Side-chain edits at the interface of an antibody Fv and a clostridial MobA-like protein

The target is a MobA-like NTP transferase domain-containing protein from Clostridia, possibly a single domain of it: MKIAAVLMAAGASSRFGECKLIKEFASRPMFEYALDALPADKLCAVAVVSGRAEILAAAEARGFIPVLNDRPEDGPPRTIRLGMEAVGDADGIMFMVADQPLLRRESVAGEIDFFAKNAGSIVAMGHGARRGNPVIFPREFFDELKALRGERGGGAVMAAHRERKMLYQLENE

The starting binder is an antibody Fv: VH: QVQLQQSGPELVKPGVSVKISCKASGYNFKGGEMYWVKQRPGQGLEWIGWIRPFNGLTKYNEKFKGKATLTADTSSSTASMQLSSLTSEDSAVYFCARRLSADSEYWGQGTSVTVSS VL: DIVLTQSPASLAVSLGQRATISCRASESLDILGINFLNWYQQKPGQPPKLLIYRASSLASGIPARFSGSGSRTDFTLTINPVEADDVATYYCQQDLKTPLTFGSGTKLEIK

Folding the sequences together gives this model.
Amino acid sequence: MKIAAVLMAAGASSRFGECKLIKEFASRPMFEYALDALPADKLCAVAVVSGRAEILAAAEARGFIPVLNDRPEDGPPRTIRLGMEAVGDADGIMFMVADQPLLRRESVAGEIDFFAKNAGSIVAMGHGARRGNPVIFPREFFDELKALRGERGGGAVMAAHRERKMLYQLENE
Amino acid sequence: QVQLQQSGPELVKPGVSVKISCKASGYNFKGGEMYWVKQRPGQGLEWIGWIRPFNGLTKYNEKFKGKATLTADTSSSTASMQLSSLTSEDSAVYFCARRLSADSEYWGQGTSVTVSS
Amino acid sequence: DIVLTQSPASLAVSLGQRATISCRASESLDILGINFLNWYQQKPGQPPKLLIYRASSLASGIPARFSGSGSRTDFTLTINPVEADDVATYYCQQDLKTPLTFGSGTKLEIK
Repeated sequence: MKIAAVLMAAGASSRFGECKLIKEFASRPMFEYALDALPADKLCAVAVVSGRAEILAAAEARGFIPVLNDRPEDGPPRTIRLGMEAVGDADGIMFMVADQPLLRRESVAGEIDFFAKNAGSIVAMGHGARRGNPVIFPREFFDELKALRGERGGGAVMAAHRERKMLYQLENE
Repeated sequence: QVQLQQSGPELVKPGVSVKISCKASGYNFKGGEMYWVKQRPGQGLEWIGWIRPFNGLTKYNEKFKGKATLTADTSSSTASMQLSSLTSEDSAVYFCARRLSADSEYWGQGTSVTVSS
Repeated sequence: DIVLTQSPASLAVSLGQRATISCRASESLDILGINFLNWYQQKPGQPPKLLIYRASSLASGIPARFSGSGSRTDFTLTINPVEADDVATYYCQQDLKTPLTFGSGTKLEIK
């Protein structure tokens, strides 16, 4: 089973003319912790989509596919399409946001394993009653993801298909 | 293969400056931070600061402000540290290092600086 | 600055036995269950080598006989079983706040 990842690193920077992903969390820029959480050995491809050259350079340094989004103001649909095009053919695609610096690599790896055992489902990460990113979509939803418009992201696809969703629940996190 | 190659040993007199280079290969030099560490003989490790080669932004341990100046040249993939107004307390081995991912870190071989009269 | 206090300063352990090294931080290294403490090995004439990150995660290429545990202010590096190749100095290091700081080191020798 081939599972790819798209790191969504384009949309967090527009407010107040500052890119919060470049700002430090703890001792390093926030986006670097998200890059560290990607378990490359479990993924057939990793694309990092950003309008920021620094983020793209960091992705390339880690052996990930840097993908420029030169129109980040167009919202999440453009970022999703660019990332999906870059990773190519896959049985599932994981979408991850770059502003979760406390996300553990082991948790992401566990979510990927959970998806592989439940490959017909949309898998989201849960903590108690909360749900969020990363989210893994099986191939069945790829055309719908590519058709997103406006400010709609993967959450819109999940909301339209609630019966297809499973939660990977974090324990002792 | 990721490598950090540092310049050779320096024997210098008090009061002068020295520049240590760290040439990177095997990865995109602009992507992340390069940091520097001091180790005196028989003593522990002190973090000096880091530089982001992409934009030249630096952060220093306050102890080393005015002593160390970090620079990066992206065209040659080389980070450098200048140590100024050298004293015997600056005699040490200096390392450059790069955390390339959470689980992978690369270090230069170290550059010995000896300050003697 | 966050001060890291290691103990013991030196340790002699027989081959095949267990070595335990402690690191205490002057303030909590925890953010929501993630602990920003690393362990390094340094052999004479070599640069430090990363062993453990985030208190308990094994770095790439490091054998499983190295493990880390602890949280907040109290951390432990365990080497079990100790092998001859483990003769080195071990440092804890925090990367929660700049300046990044190291412990004073623990020398491990074989009895």

The site combines helices and loops of the target. One helical stretch presents small alanines (Ala53, Ala57, Ala58, Ala61) among the charged Glu54, Glu60 and Arg62, and Tyr33, Asp36 and Arg105 are also helical. The loops supply Glu24 to Pro29, along with Pro101 and Leu102.

Binder residues are marked VH or VL and numbered sequentially along each chain; unmarked residues belong to the target. Each step is compared with the parent sequence, the best design up to that point. All structures and effects described here are computed predictions, assessed at the interface, and none is measured.

Step 1. With VH p.Asn28Ser, p.Gly32Glu and p.Glu33Thr in CDR-H1, the modelled interface deteriorates sharply. VH Asn28 hydrogen-bonds to Glu60 and rests against Ala57, Glu60 and Ala61, whereas the shorter serine reaches only Ala61. The new VH Glu32 pairs with Arg62 but lies near the target's Glu32, so the repulsion removed at VH 33 reappears next door. Links to Glu24 and Glu106 are also lost, and the starting sequence remains the parent.

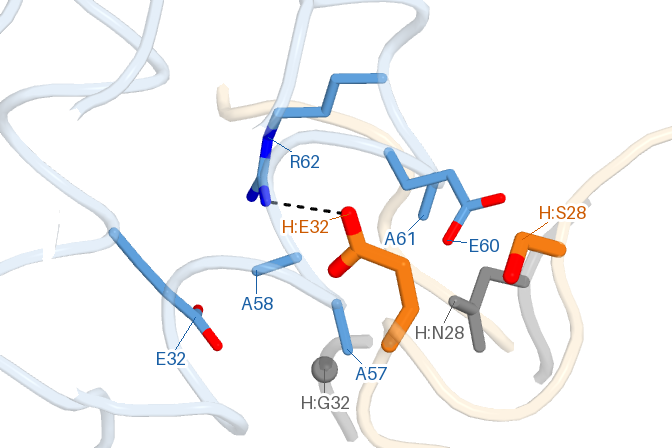
VH p.Asn28Ser and p.Gly32Glu near the target's Glu32, Glu60, Ala61 and Arg62, with old side chains gray, new ones orange and target residues blue. Each close-up shows one of several predicted models, with close polar atoms joined by dashes; a bond that most other predictions lack is treated as absent in the text.

Step 2. VH p.Lys30Leu, VL p.Ile31Lys and VL p.Ser57Asp are predicted to be tolerated, without gain. VH 30 only grazes Ala57 as either residue. In CDR-L1, VL Lys31 gives up the isoleucine's contact with Leu102, but stays against Phe25 and hydrogen-bonds to its backbone. VL Asp57 gains a salt bridge to Arg104 while turning a hydrogen bond with Glu106 into a repulsion. These exchanges plausibly cancel, and none is kept.

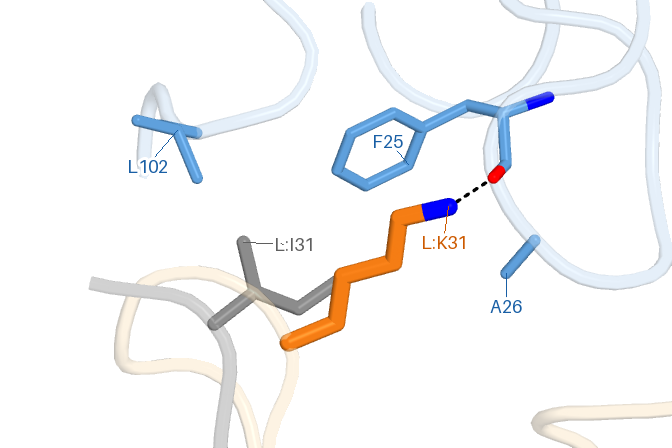
VL p.Ile31Lys beside Phe25, Ala26 and Leu102.

Step 3. The combination of VH p.Phe54Leu, VL p.Ser57Asn and VL p.Thr98His comes out ahead in the prediction. In CDR-H2, leucine covers Ala53 and Glu54 as phenylalanine does, while VL Asn57 drops the bond to Glu106. The likelier gain is in CDR-L3, where VL His98 lies against Ser27 and bonds to its backbone, which the threonine scarcely reaches. VL Arg54 also forms a salt bridge with Asp36, although VH Lys59 loses its own with Glu24. All three edits enter the parent sequence.

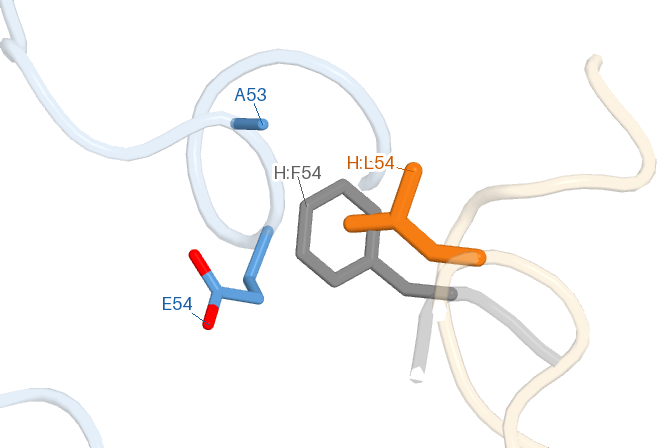
VH p.Phe54Leu against Ala53 and Glu54.

Step 4. VH p.Asn28Asp, p.Lys59Arg and p.Asp103Ser are predicted to be severely damaging. The variant cannot be placed on the target with confidence, so its contacts are unknown. In the parent, VH Asn28 bonds to Glu60, VH Asp103 pairs with Arg105, and VH Lys59 has no stable partner. Aspartate would presumably repel Glu60, and serine cannot form a salt bridge. The edits are discarded.

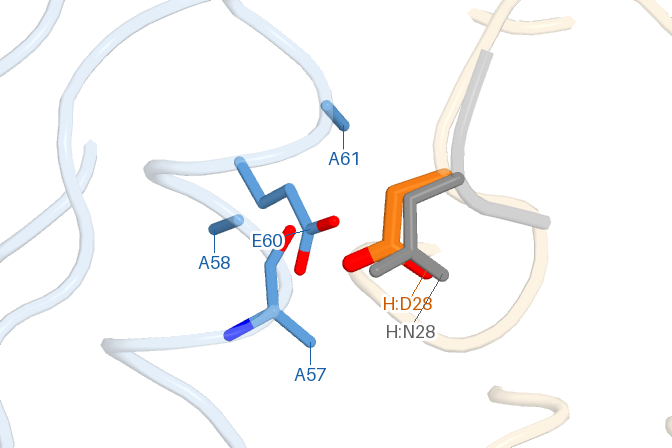
VH p.Asn28Asp near Ala57, Glu60 and Ala61, with the variant superimposed on the parent's pose.

Step 5. After VH p.Leu54Val, VH p.Leu100Ile and VL p.Leu96Val, the prediction is essentially unchanged. VH Val54 still covers Ala53 and Glu54, suggesting that this patch accepts hydrophobic side chains of several sizes. In CDR-H3, VH Ile100 shifts its packing from Ala61 to Arg62 and keeps the backbone bond to Arg62. Bonds from VL 96 and VL His98 to Ser27 disappear, perhaps offset by new CDR-L1 packing on Phe25 and Ala26. The parent sequence stands.

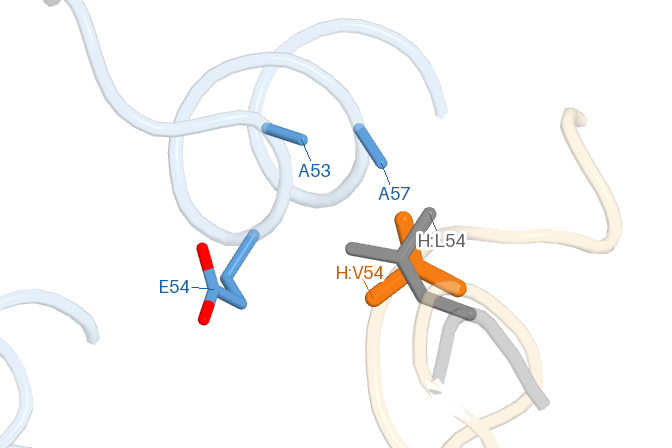
VH p.Leu54Val beside Ala53, Glu54 and Ala57.

Step 6. A variant carrying VH p.Asn28Val, p.Leu100Phe and p.Ser101Arg falls far behind in the prediction. VH Val28 touches Glu60 but has no polar group with which to bond to it. VH Phe100 leans on Arg62, losing both the contact with Ala61 and the backbone bond. VH Arg101 replaces a barely engaged serine with a positive charge near Arg105. Each is a plausible cost, and all are dropped.

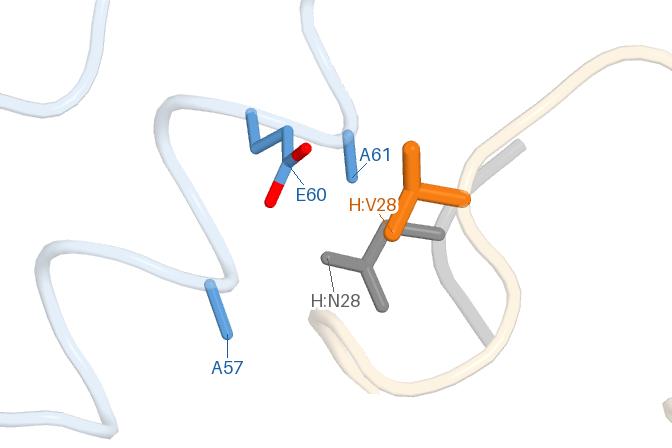
VH p.Asn28Val near Ala57, Glu60 and Ala61.

Step 7. With VH p.Glu33Arg and VL p.Asp95Glu, the modelled interface improves. The charge reversal at VH 33 replaces repulsion from the target's Glu32 with a salt bridge to Glu24, a hydrogen bond to the Ser27 backbone and packing on Pro29. VH Arg52 also pairs with Glu54, while VL His98 loses its bond to Ser27. VL 95 binds Ser27 through its backbone as either acid, so the arginine is the likelier contributor, though it is not tested alone. Both edits are carried forward.

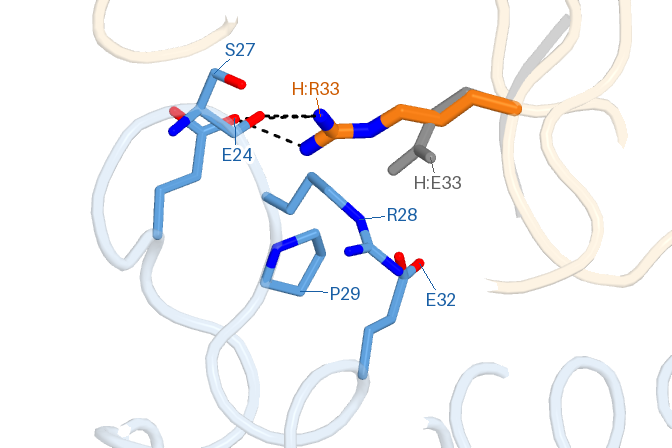
VH p.Glu33Arg among the target's Glu24, Ser27, Pro29 and Glu32.

Step 8. VH p.Leu100Ser together with VL p.Phe36Ser comes out behind in the prediction. VH Ser100 retains the backbone bond to Arg62 but no longer reaches Ala61. In CDR-L1, the ring of VL Phe36 lies against Phe25, Ala26 and Tyr33, whereas serine merely brushes Ala26. Neighbouring VL residues pick up some packing, apparently too little to replace an aromatic ring on this hydrophobic patch. Neither edit is retained.

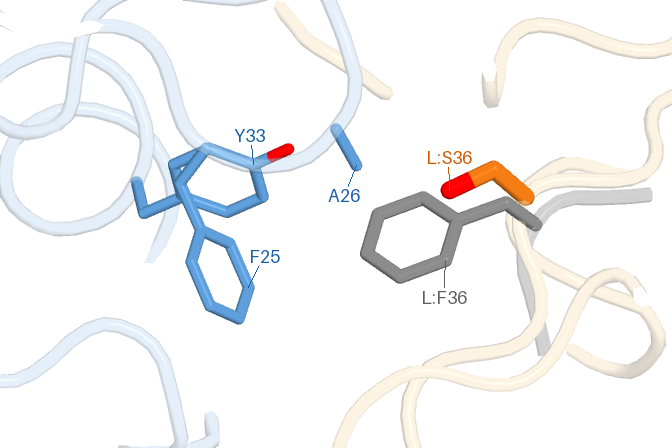
VL p.Phe36Ser facing Phe25, Ala26 and Tyr33.

Step 9. The pair VH p.Leu100Gln and VL p.Ile31Lys is predicted to be advantageous. Glutamine keeps the backbone bond to Arg62 and exchanges packing on Ala61 for a hydrogen bond to that residue's backbone, which leucine's side chain cannot make. VL Lys31 stays on Phe25 and releases Ala26, while VL Leu32 gains contact with Phe25. Since the lysine also appears in the neutral step 2, the glutamine may matter more, although the backgrounds differ. Both join the parent sequence.

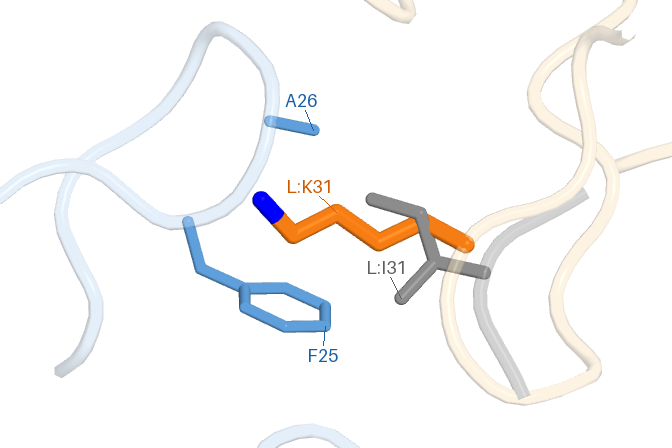
VL p.Ile31Lys next to Phe25 and Ala26.

Step 10. On introducing VH p.Ala102Arg and VL p.Leu100His, the modelled interface deteriorates. VH Arg102 preserves the alanine's backbone bond and packing with Asp36 and reaches Glu106 for a salt bridge, but presses its charge against Arg105. VL His100 gains a hydrogen bond to Ser27 as VL Leu96 loses its backbone bond there. The new contacts seem not to repay these costs, and the edits are set aside.

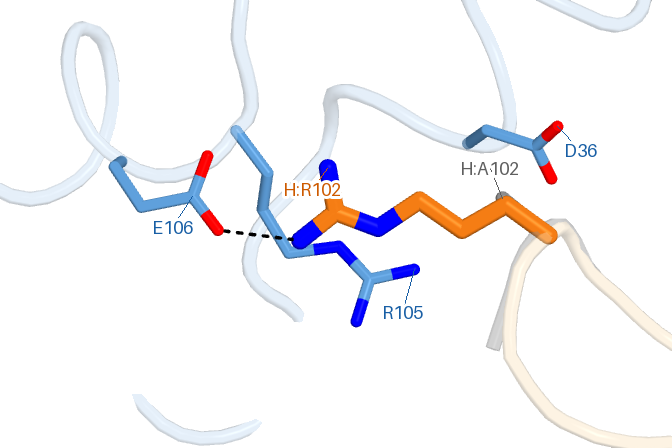
VH p.Ala102Arg with Asp36, Arg105 and Glu106.

Step 11. VH p.Arg33Lys with VL p.Glu95Ala is predicted to be highly damaging. Lysine keeps the salt bridge to Glu24 and the bond to the Ser27 backbone, but loses the packing on Pro29, which may suit arginine's flat guanidinium group. VL Ala95 maintains its backbone bond to Ser27. These modest changes do not explain so large a fall. The parent sequence is kept.

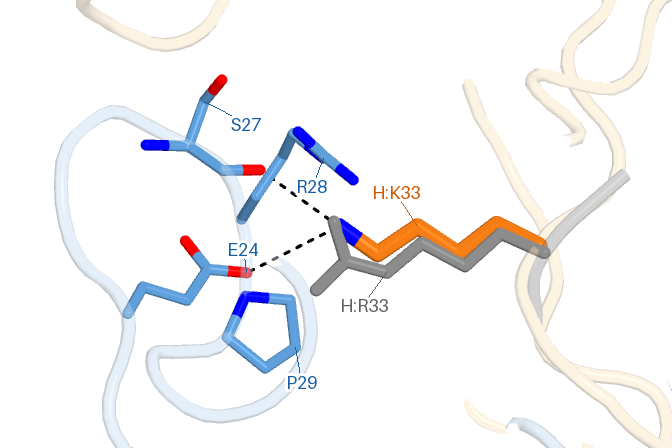
VH p.Arg33Lys beside Glu24, Ser27 and Pro29.

Step 12. Combining VH p.Gly31Val, p.Arg98Gln and p.Ser101Met leaves the design far behind in the prediction. Valine packs on Ala57, Ala58 and Ala61, which glycine only skims, and methionine adds contact with Arg62. VH 98 loses a marginal touch on Ala61. However, VH Tyr27 comes away from Ala61, VH Asn28 stops packing on Glu60, and VL Leu96 loses its bond to Ser27. The added bulk may hold CDR-H1 off the helix. None of the edits is adopted.

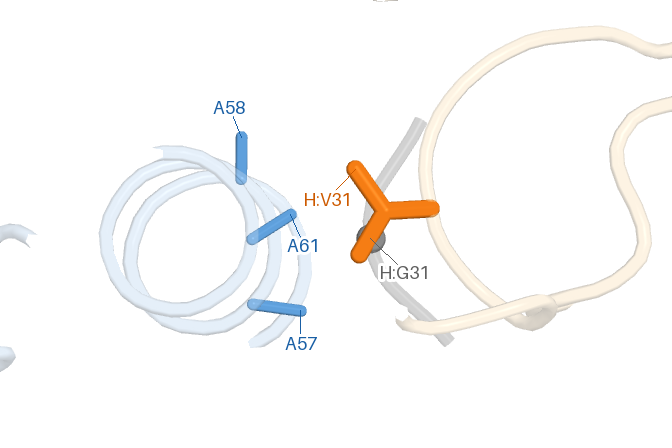
VH p.Gly31Val against Ala57, Ala58 and Ala61.

Step 13. VH p.Arg52Lys and VL p.Arg54Asn are predicted to be tolerated, leaving the design about level. VH Lys52 forms a salt bridge with Glu54, which the arginine hardly contacts in this parent. In CDR-L2, VL Asn54 surrenders the salt bridge to Asp36 and the packing on Tyr33, but also escapes repulsion from Arg28. VH Gln100 loses its bond to Arg62, and VL Lys31 gains one to Phe25. Gains and losses appear to balance, and the parent is unchanged.

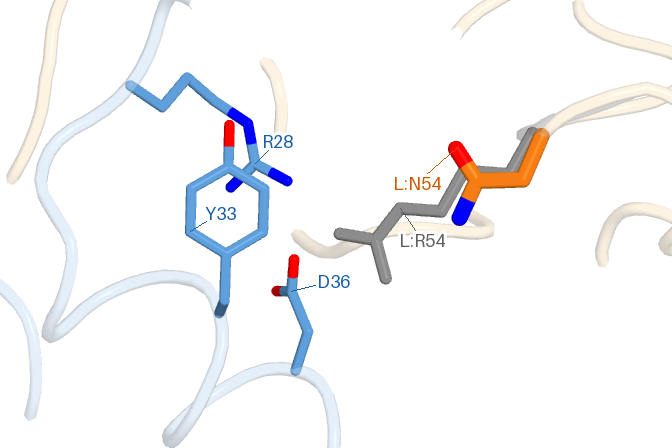
VL p.Arg54Asn near Arg28, Tyr33 and Asp36.

Step 14. Two adjacent CDR-H3 edits, VH p.Ser101Gly and p.Ala102Val, come out behind in the prediction. VH 101 makes little contact either way. Valine still touches Asp36 but lacks the alanine's backbone bond to it, and VH Tyr27 loses Ala61. A branched side chain beside a flexible glycine may alter the loop's shape. Both edits are dropped.

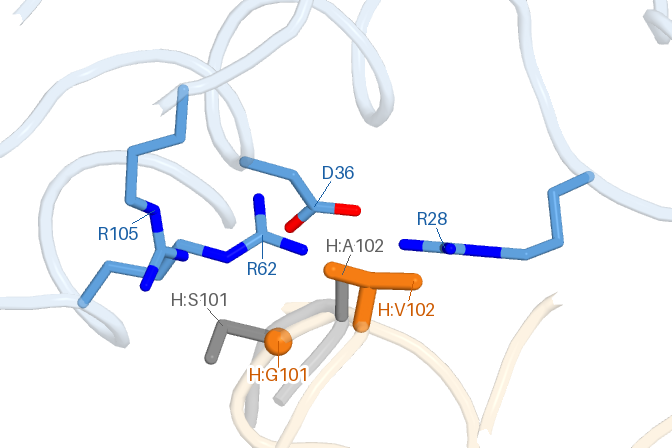
VH p.Ala102Val and p.Ser101Gly near Asp36, Arg62 and Arg105.

Step 15. The modelled interface deteriorates with VH p.Asn28Arg, VH p.Arg98Leu and VL p.Arg54Trp. Although its charge complements Glu60, VH Arg28 contacts only Ala61, and the asparagine's hydrogen bond is gone. VL Trp54 keeps Tyr33 but cannot form the salt bridge to Asp36, and VH Leu98 has no steady partner. VH Arg33 also slips off Pro29. The loss of Glu60 is a plausible cause, echoing steps 1 and 6, and the parent sequence stays.

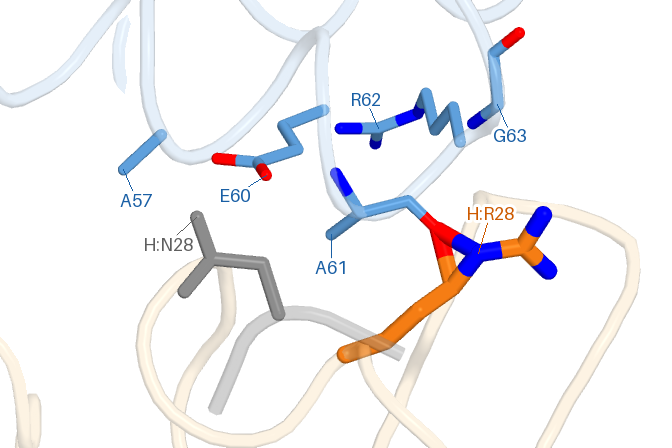
VH p.Asn28Arg alongside Glu60, Ala61 and Arg62.

Step 16. VH p.Asp103Glu, VL p.Ile34Phe and VL p.Arg54Lys are together predicted to be damaging. VH Glu103 retains the salt bridge to Arg105, and VL Phe34 extends its packing from Leu102 to Arg104. VL Lys54 loses Asp36 and only grazes Tyr33, and VH Gln100 loses its bond to Arg62. Similar losses are tolerated in step 13, so the contacts give no clear explanation. The edits are not kept.

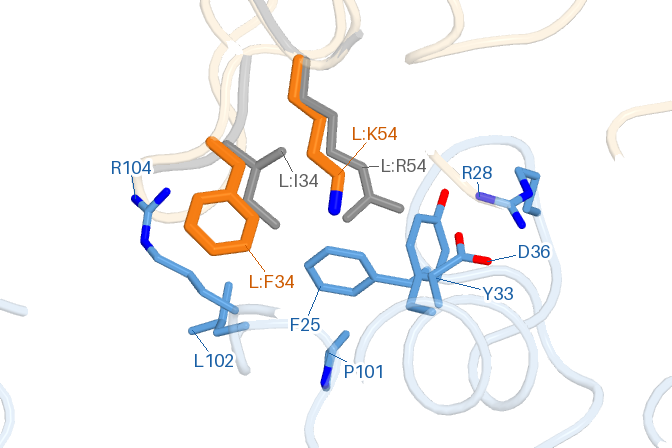
VL p.Ile34Phe and p.Arg54Lys with Tyr33, Asp36, Leu102 and Arg104.

Step 17. With VH p.Gly31Trp and p.Arg52Asp, the variant comes out far behind in the prediction. Tryptophan rests on Ala57, while VH Tyr27 loses Ala61 and VH Asn28 loses its packing on both Glu60 and Ala61. As in step 12, a side chain at VH 31 seems to displace its neighbours from the helix. VH Asp52 finds no stable contact, and its charge is probably ill suited to the nearby Glu54. Both edits are discarded.

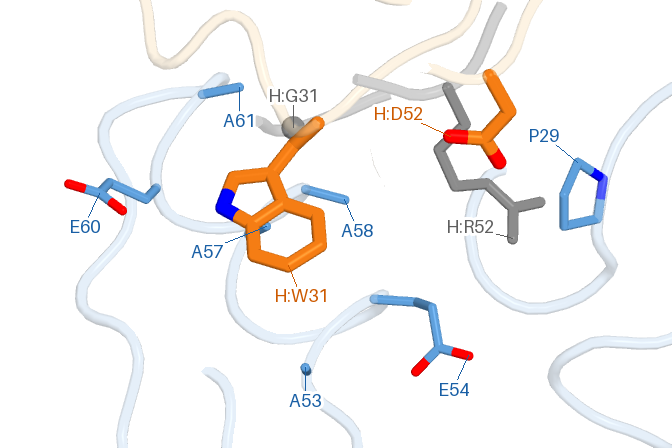
VH p.Gly31Trp and p.Arg52Asp near Pro29, Glu54, Ala57, Glu60 and Ala61.

The best design is the product of step 9, which has a confidently modelled interface and comes out far ahead of the start in the prediction. It carries VH p.Glu33Arg, p.Phe54Leu and p.Leu100Gln, and VL p.Ile31Lys, p.Ser57Asn, p.Asp95Glu and p.Thr98His.

Its sequence is: VH: QVQLQQSGPELVKPGVSVKISCKASGYNFKGGRMYWVKQRPGQGLEWIGWIRPLNGLTKYNEKFKGKATLTADTSSSTASMQLSSLTSEDSAVYFCARRQSADSEYWGQGTSVTVSS VL: DIVLTQSPASLAVSLGQRATISCRASESLDKLGINFLNWYQQKPGQPPKLLIYRASNLASGIPARFSGSGSRTDFTLTINPVEADDVATYYCQQELKHPLTFGSGTKLEIK

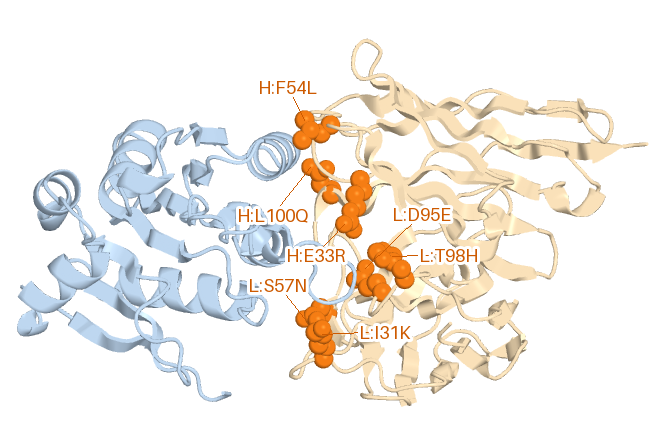
The final complex, with the target pale blue, the binder pale orange and side chains that differ from the start as orange spheres.

Because every step combines edits, preferences at single positions are inferences. At the loop from Glu24 to Pro29, the predictions favor arginine at VH 33, which supplies charge, a hydrogen bond and packing at once, with VL Glu95, Leu96 and His98 gathered around Ser27. On the patch formed by Phe25, Ala26, Tyr33 and Leu102, they favor an aromatic VL 36 supported by aliphatic VL 32 and VL 34.

Along the alanine-rich helix, the predictions favor a close approach: glycine at VH 31, tyrosine at VH 27 against Ala61, asparagine at VH 28 for Glu60, and glutamine at VH 100 for the Ala61 backbone. VH 54 accepts several hydrophobic residues. In CDR-H3, a small VH 102 against Asp36 and aspartate at VH 103 opposite Arg105 are preferred.

The predictions argue against bulk at VH 31, replacement of VH Asn28, acidic residues facing the target's Glu32 or Glu60, and arginine at VH 101 or VH 102 beside Arg105. They also show little reward for new contacts gained at the expense of existing backbone bonds and close packing.